Q: The target is the Xre/MbcA/ParS-like toxin-binding domain-containing antitoxin protein from Subtercola boreus.

Target sequence: MLTLPVSDPAVMGQVGALLRRRRAVKEYAAALSRARDVVSPAAAAAAQARENLIRVVRDEFGLHTSTQVATLMGSRSPGRSLASGLRTAGRLLFIRRLNAYQYPGFQFDGSGRIRPVIAPLIRLAKERGWDVEDAGLWLLSGTRYLHGDRPVDHLDNPEVVLEAAGEAWAQKW

Starting nanobody, numbered sequentially: EVQLVESGGGLVQAGESLRLSCAASGSSIAFLFMGWYRQPPGKQREGVAAIRGLFSKLYAESVKGRFAISKANAKNTVYLQMNSLRPEDTAVYYCKVAEGRRSYWGQGTQVTVSS

This is the structural model for those sequences.
């Protein structure tokens, strides 16, 4: 005999009403639902926007694993600890993927060094209450503070990018 | 210029729920600062909940665990789900969107919670 536990309000009437009232695909059915990944339209749209930007990063600049970062930075015996240490110290931007981190390629120069703008940008994001992943993806968006240009296209000019971020992230609540 | 239209306010009893909506027009809200503020009777406007970027959410201590902010970028709309409402949540609720230093405010929607 199946139970209808605390995943309710799963009283049979409430379950039926919830399912029946899944209007405009904005609702979800929680009770008997086996589709544990059913998400609201708003949450699905947000997830798609994030994935679109991650795809731009991957296709245009590359996304590197921890081992690939070590190789790119000149390690002859690349492991995962170099990238992880830099990330934890606030020196690398990252994208969270399941049980792993990936590292946007745009933050490295042609010599495999981290661009000077990256650490200050991460500090500014934390100071302004921005999630570091969001701050990194923001670099792909045209901003009025660069006359519509993307900050990612100006990373060799730290002052310009940091000023634009300072303006764009200035709103306090 | 961004224009904001709030809806969803009303009169409810303590313990009930309301969902406020704020529809934006004029530009995409994907990375804009978005927040809900409220002005209780006879008091100054105060912050309630906000979103920065795609994920980062902030809540006033008095509403944590009861209110949830979200946004639907495809609909250019931000929402405030208000659960377990209390008489002290009575206020005019305002939506704010900010693009850098430029802020845009809605006209407000009244929420009244009777005991």
């Amino acid at each position: 005999m199946l139970t209808l536990p605390v995943s309710d309000p799963a009283v049979m009437g409430q379950v039926g009403a919830l399912l029946r009232r899944r209007r405009a695909v904005k609702e979800y059915a929680a009770a008997l639902s086996r589709a544990r990944d059913v998400v609201s339209p708003a949450a699905a749209a947000a997830a798609q926007a994030r994935e679109n930007l991650i795809r731009v990063v991957r296709d245009e600049f590359g996304l590197h694993t921890s081992t690939q970062v070590a190789t790119l930075m000149g390690s002859r015996s690349p492991g995962r600890s170099l990238a992880s240490g830099l990330r934890t110290a606030g020196r690398l931007l990252f994208i969270r993927r399941l049980n792993a981190y990936q590292y946007p390629g745009f933050q490295f120069d042609g010599s495999g060094r981290i661009r000077p703008v990256i650490a200050p940008l991460i500090r500014l994001a934390k100071e302004r209450g921005w999630d570091v992943e969001d701050a990194g993806l923001w670099l792909l968006s045209g901003t009025r503070y660069l006359h519509g240009d993307r900050p990612v296209d100006h990373l060799d000019n730290p002052e310009v990018v940091l000023e634009a971020a300072g303006e764009a992230w200035a709103q306090k609540w | 210029e961004v224009q904001l239209v709030e809806s969803g306010g009303g009169l409810v009893q303590a313990g009930e729920s309301l969902r406020l909506s704020c529809a934006a027009s004029g530009s995409s809200i994907a990375f804009l600062f978005m927040g809900w503020y409220r002005q209780p009777p006879g008091k100054q406007r105060e912050g309630v909940a906000a979103i920065r970027g795609l994920f980062s959410k902030l809540y006033a201590e008095s509403v944590k665990g009861r209110f949830a902010i979200s946004k639907a970028n495809a609909k250019n709309t931000v929402y405030l789900q208000m659960n377990s409402l209390r008489p002290e949540d009575t206020a005019v609720y305002y939506c704010k969107v900010a693009e850098g230093r430029r802020s845009y405010w809605g006209q407000g929607t009244q929420v009244t919670v009777s005991s």

A: All structures and binding outcomes here are computer predictions, not measurements.

Q: Does changing the binder's arginine 52 to glycine, glycine 53 to aspartate and phenylalanine 55 to leucine make it stickier?

A: No, it is predicted to be less sticky. Neither the start nor this CDR2 variant settles into a reliable pose, so contacts cannot explain why. The start remains the baseline.

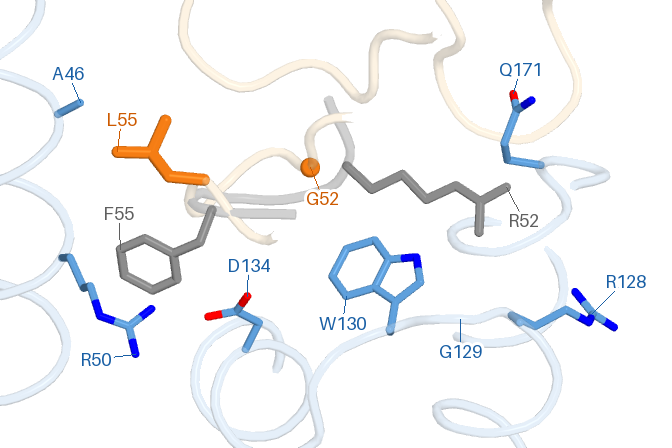
Arginine 52 to glycine and phenylalanine 55 to leucine, with old side chains gray, new ones orange and target residues, including Arg50, Trp130 and Asp134, blue. Dashes in these pictures mark polar contacts in a single prediction; some don't hold up in repeat predictions, and the text doesn't count them.

Q: Where does leucine 54 to asparagine with glycine 100 to glutamate land?

A: Below the baseline, in the prediction. These polar substitutions in CDR2 and CDR3 leave the pose uncertain, and neither is kept.

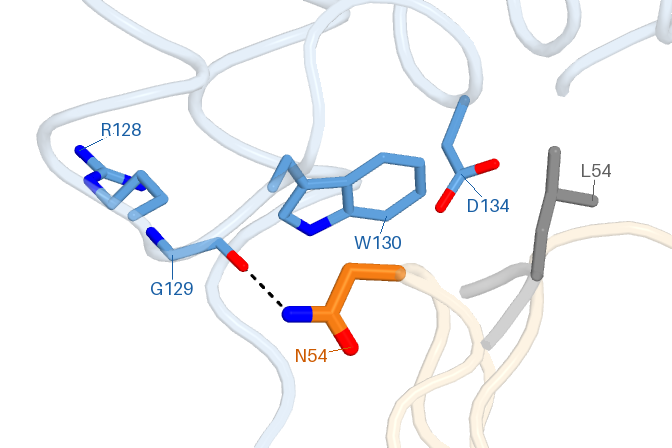
Leucine 54 to asparagine, with the old binder overlaid on the new pose, near target Trp130 and Asp134.

Q: Where does alanine 30 to leucine stand?

A: Ahead in predicted binding, making it the new baseline. A credible pose appears, with this CDR1 leucine grazing the target's helical Ala49. So light a touch hardly explains the gain, though the larger side chain may help settle the loop.

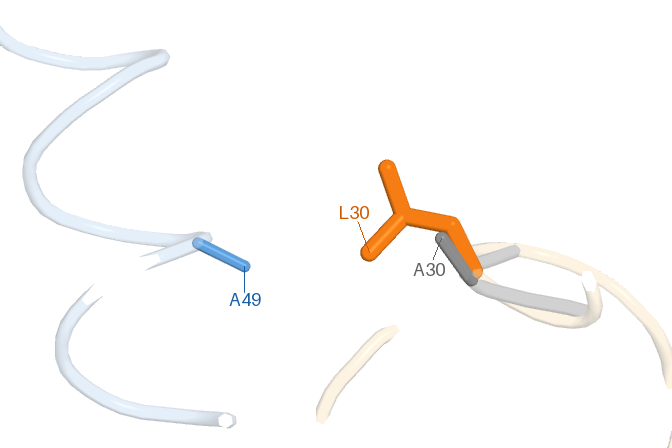
Alanine 30 to leucine, with target Ala49.

Q: Is phenylalanine 55 to serine worth it?

A: Probably, since a gain is predicted, and it is kept. The ring lay against target Arg50. Serine gives that up but retains the backbone hydrogen bond to target Asp134. A small polar residue may fit better beside that carboxylate.

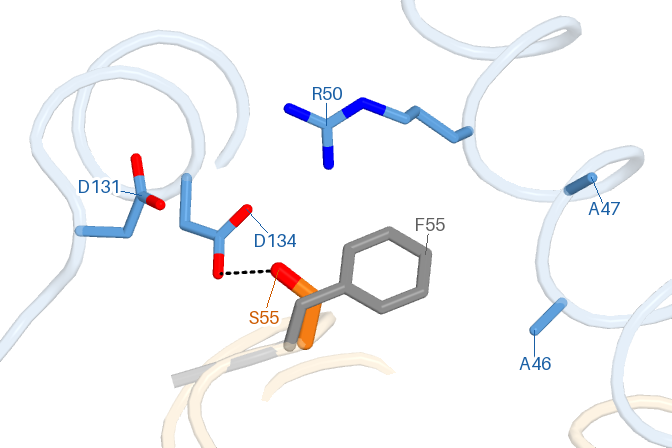
Phenylalanine 55 to serine, with target Arg50 and Asp134.

Q: What is expected from leucine 54 to methionine with arginine 102 to aspartate?

A: Likely improved binding, so both are carried forward. Leu54 sat against target Asp134 and Leu137. The flexible methionine contacts target Ala49, Arg50, Leu53 and Asp134, keeping the backbone hydrogen bond to Asp134. In CDR3, Arg102 crowded the like-charged target Arg144, whereas aspartate forms a salt bridge with it. Binder Ala72 also meets target Ala42. Either substitution could be responsible.

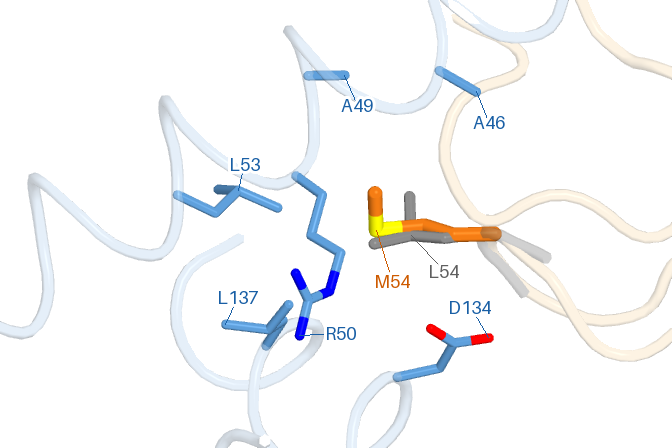
Leucine 54 to methionine, with target Ala49, Arg50, Leu53, Asp134 and Leu137.

Q: Does serine 56 to glycine with leucine 58 to isoleucine make the binder stickier?

A: No, the prediction is about equally sticky, and neither is adopted. Glycine loses serine's hydrogen bond to the backbone of target Asp131 and only brushes target Asp134. Isoleucine rests on target Trp173, as leucine did.

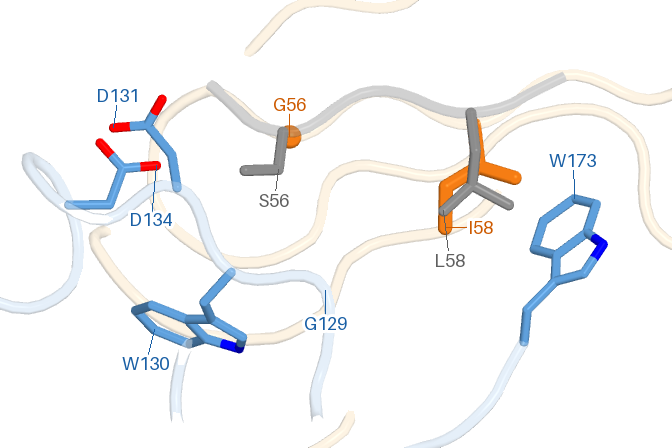
Serine 56 to glycine and leucine 58 to isoleucine, with target Asp131, Asp134 and Trp173.

Q: Where does alanine 50 to glycine with glycine 53 to aspartate land?

A: On par in the model, so the baseline stays. Losing the methyl at 50 removes most of its contact with target Trp173. Gly53 only skimmed target Trp130 and Asp134, while aspartate presses against both and hydrogen-bonds to the target's Asp131 backbone. Binder Met54 also reaches target Leu137. The lost packing and the negative charge beside Asp134 may offset these additions.

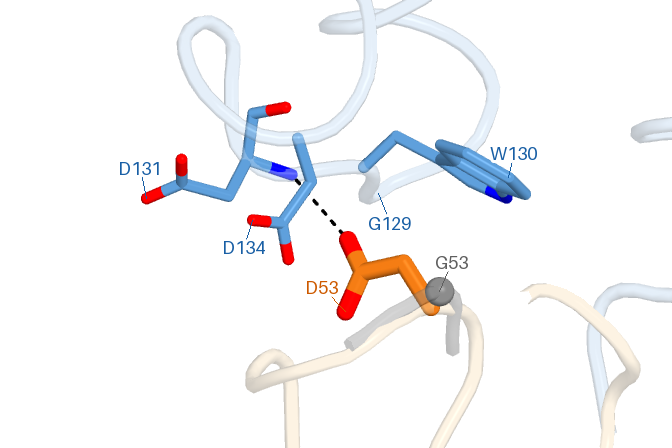
Glycine 53 to aspartate, with target Trp130, Asp131 and Asp134.

Q: How does aspartate 102 to leucine compare?

A: It is predicted to be level, and is not kept. Nonpolar packing against target Arg144 replaces the salt bridge, suggesting that the bridge is dispensable.

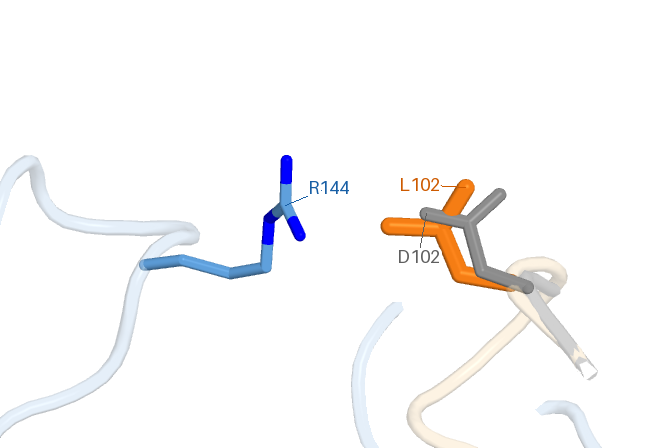
Aspartate 102 to leucine, with target Arg144.

Q: Is leucine 58 to isoleucine worthwhile alone?

A: Not for binding, where no change is expected, so leucine stays. Both isomers offer target Trp173 a similar hydrophobic surface.

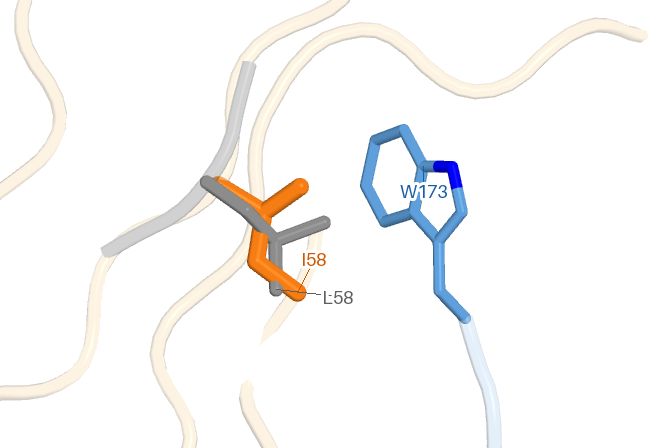
Leucine 58 to isoleucine, with target Trp173.

Q: What is expected from serine 56 to glycine alone?

A: Likely comparable binding, leaving the baseline unchanged. The hydrogen bond to target Asp131 goes, as does binder Met54's packing on target Asp134. Neither seems essential.

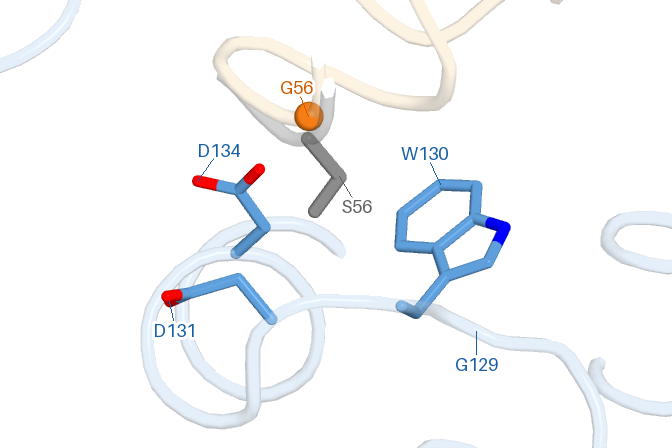
Serine 56 to glycine, with target Asp131 and Asp134.

Q: Do leucine 30 to tryptophan, phenylalanine 33 to isoleucine and serine 55 to glycine together make it stickier?

A: No, it is predicted to be far less sticky, with no dependable pose, and is dropped. In the baseline, Leu30 grazes target Ala49 and Leu53, Phe33 lies against target Gln171 and Trp173, and Ser55 bonds to target Asp134 through both backbone and side chain. Added bulk, the lost ring or the lost hydroxyl could each be to blame.

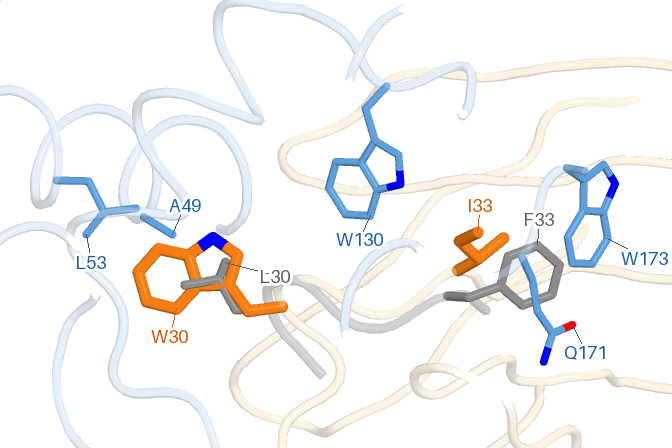
Phenylalanine 33 to isoleucine and leucine 30 to tryptophan, with target Ala49, Leu53, Gln171 and Trp173.

Q: Where does aspartate 102 to tyrosine land?

A: On par in the prediction, so aspartate stays. The ring trades the salt bridge for packing on target Arg144 and Tyr145. Binder Glu99 gains contacts with target Thr143 and Ala168, and binder Gly100 a backbone hydrogen bond with Ala168. More contacts need not mean stronger predicted binding.

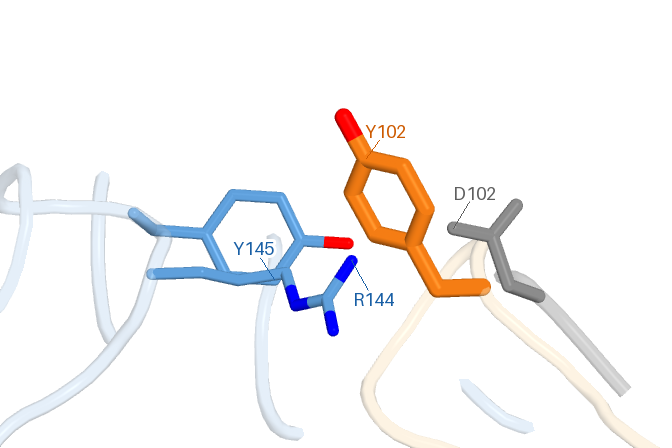
Aspartate 102 to tyrosine, with target Arg144 and Tyr145.

Q: Where does the variant with leucine 32 to asparagine, methionine 34 to valine and leucine 58 to isoleucine stand?

A: Ahead in predicted binding, and all three are kept. Position 58 still rests on target Trp173, and that substitution alone was neutral. Positions 32 and 34 make no lasting target contact before or after, so contacts don't explain the gain. They might act by shaping CDR1.

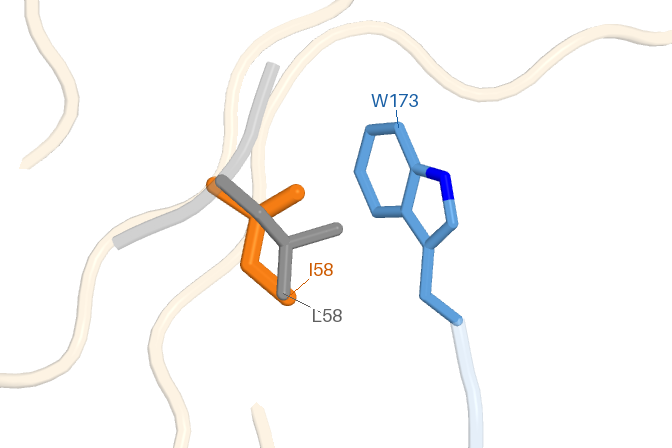
Leucine 58 to isoleucine, with target Trp173.

Q: Is serine 56 to glycine with lysine 57 to leucine worth it?

A: Probably, as a gain is predicted, and this becomes the baseline. The bond to target Asp131 disappears, along with binder Met54's packing on target Asp134 and binder Ala72's on target Ala42. Neither residue at 57 steadily touches the target. Gly56 alone was neutral earlier, which points to Leu57 or the combination, for reasons the contacts don't reveal.

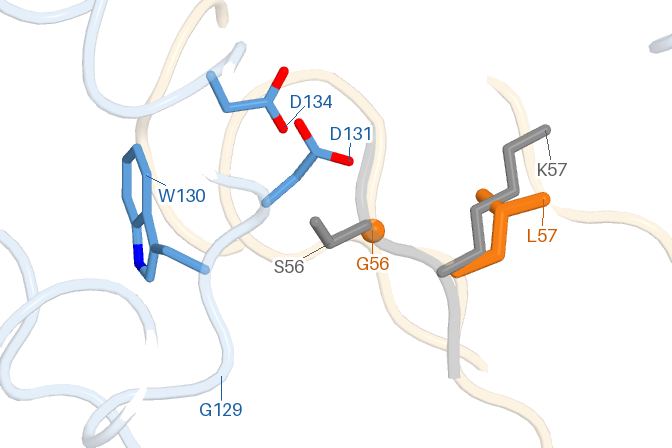
Serine 56 to glycine and lysine 57 to leucine, with target Asp131 and Asp134.

Q: What is expected from glycine 53 to glutamate?

A: Likely severely impaired binding, with no reliable pose, so glycine stays. Gly53 lightly touches target Trp130 and Asp134, and a long acidic side chain may crowd them or repel Asp134. The shorter aspartate was tolerated, though alongside Gly50 in an earlier baseline.

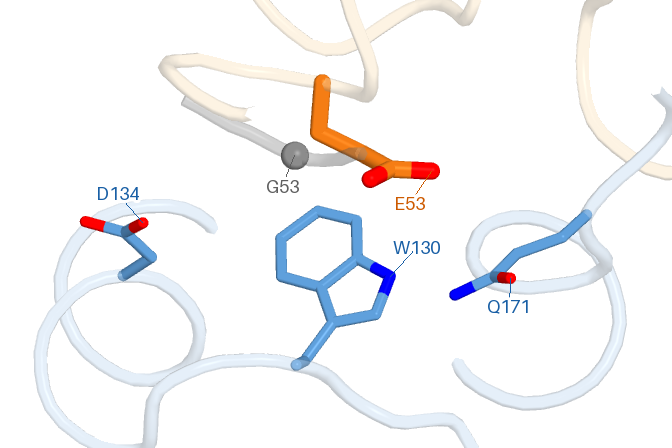
Glycine 53 to glutamate, with target Trp130, Asp134 and Gln171.

Q: Which design is best overall?

A: The variant that added Gly56 and Leu57, which also carries Leu30, Asn32, Val34, Met54, Ser55, Ile58 and Asp102. It has a confidently modelled interface and is predicted to bind far better than the start.

Final sequence: EVQLVESGGGLVQAGESLRLSCAASGSSILFNFVGWYRQPPGKQREGVAAIRGMSGLIYAESVKGRFAISKANAKNTVYLQMNSLRPEDTAVYYCKVAEGRDSYWGQGTQVTVSS

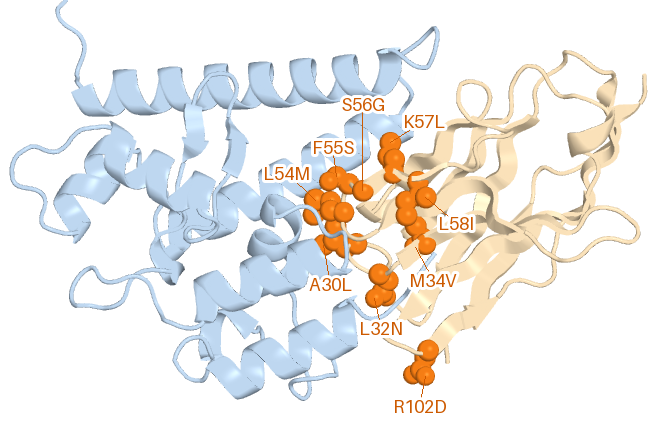
The final complex, with the target pale blue, the binder pale orange and side chains that differ from the start as orange spheres.

Q: What does this target want from a binder?

A: The predictions favor aromatic and nonpolar cover for two patches. Binder Phe31 lies against target Leu53, Trp130, Leu137, Trp138 and Ser141, while binder Phe33, Tyr37, Ala50 and Ile58 surround target Trp173. In CDR2, they favor flexible, hydrophobic Met54 against target Arg50 and Leu53, and small, polar Ser55 bonding to target Asp134.

CDR3 supplies complementary charges, pairing Glu99 and Asp102 with target Arg144, and Arg101 with target Glu167, though leucine or tyrosine serves equally at 102. Several of these positions, including 31, 37, 99 and 101, were never varied, so their roles rest on modelled contacts alone.

The predictions argue against glutamate at 53, against combining Trp30, Ile33 and Gly55, and, more tentatively, against arginine at 102.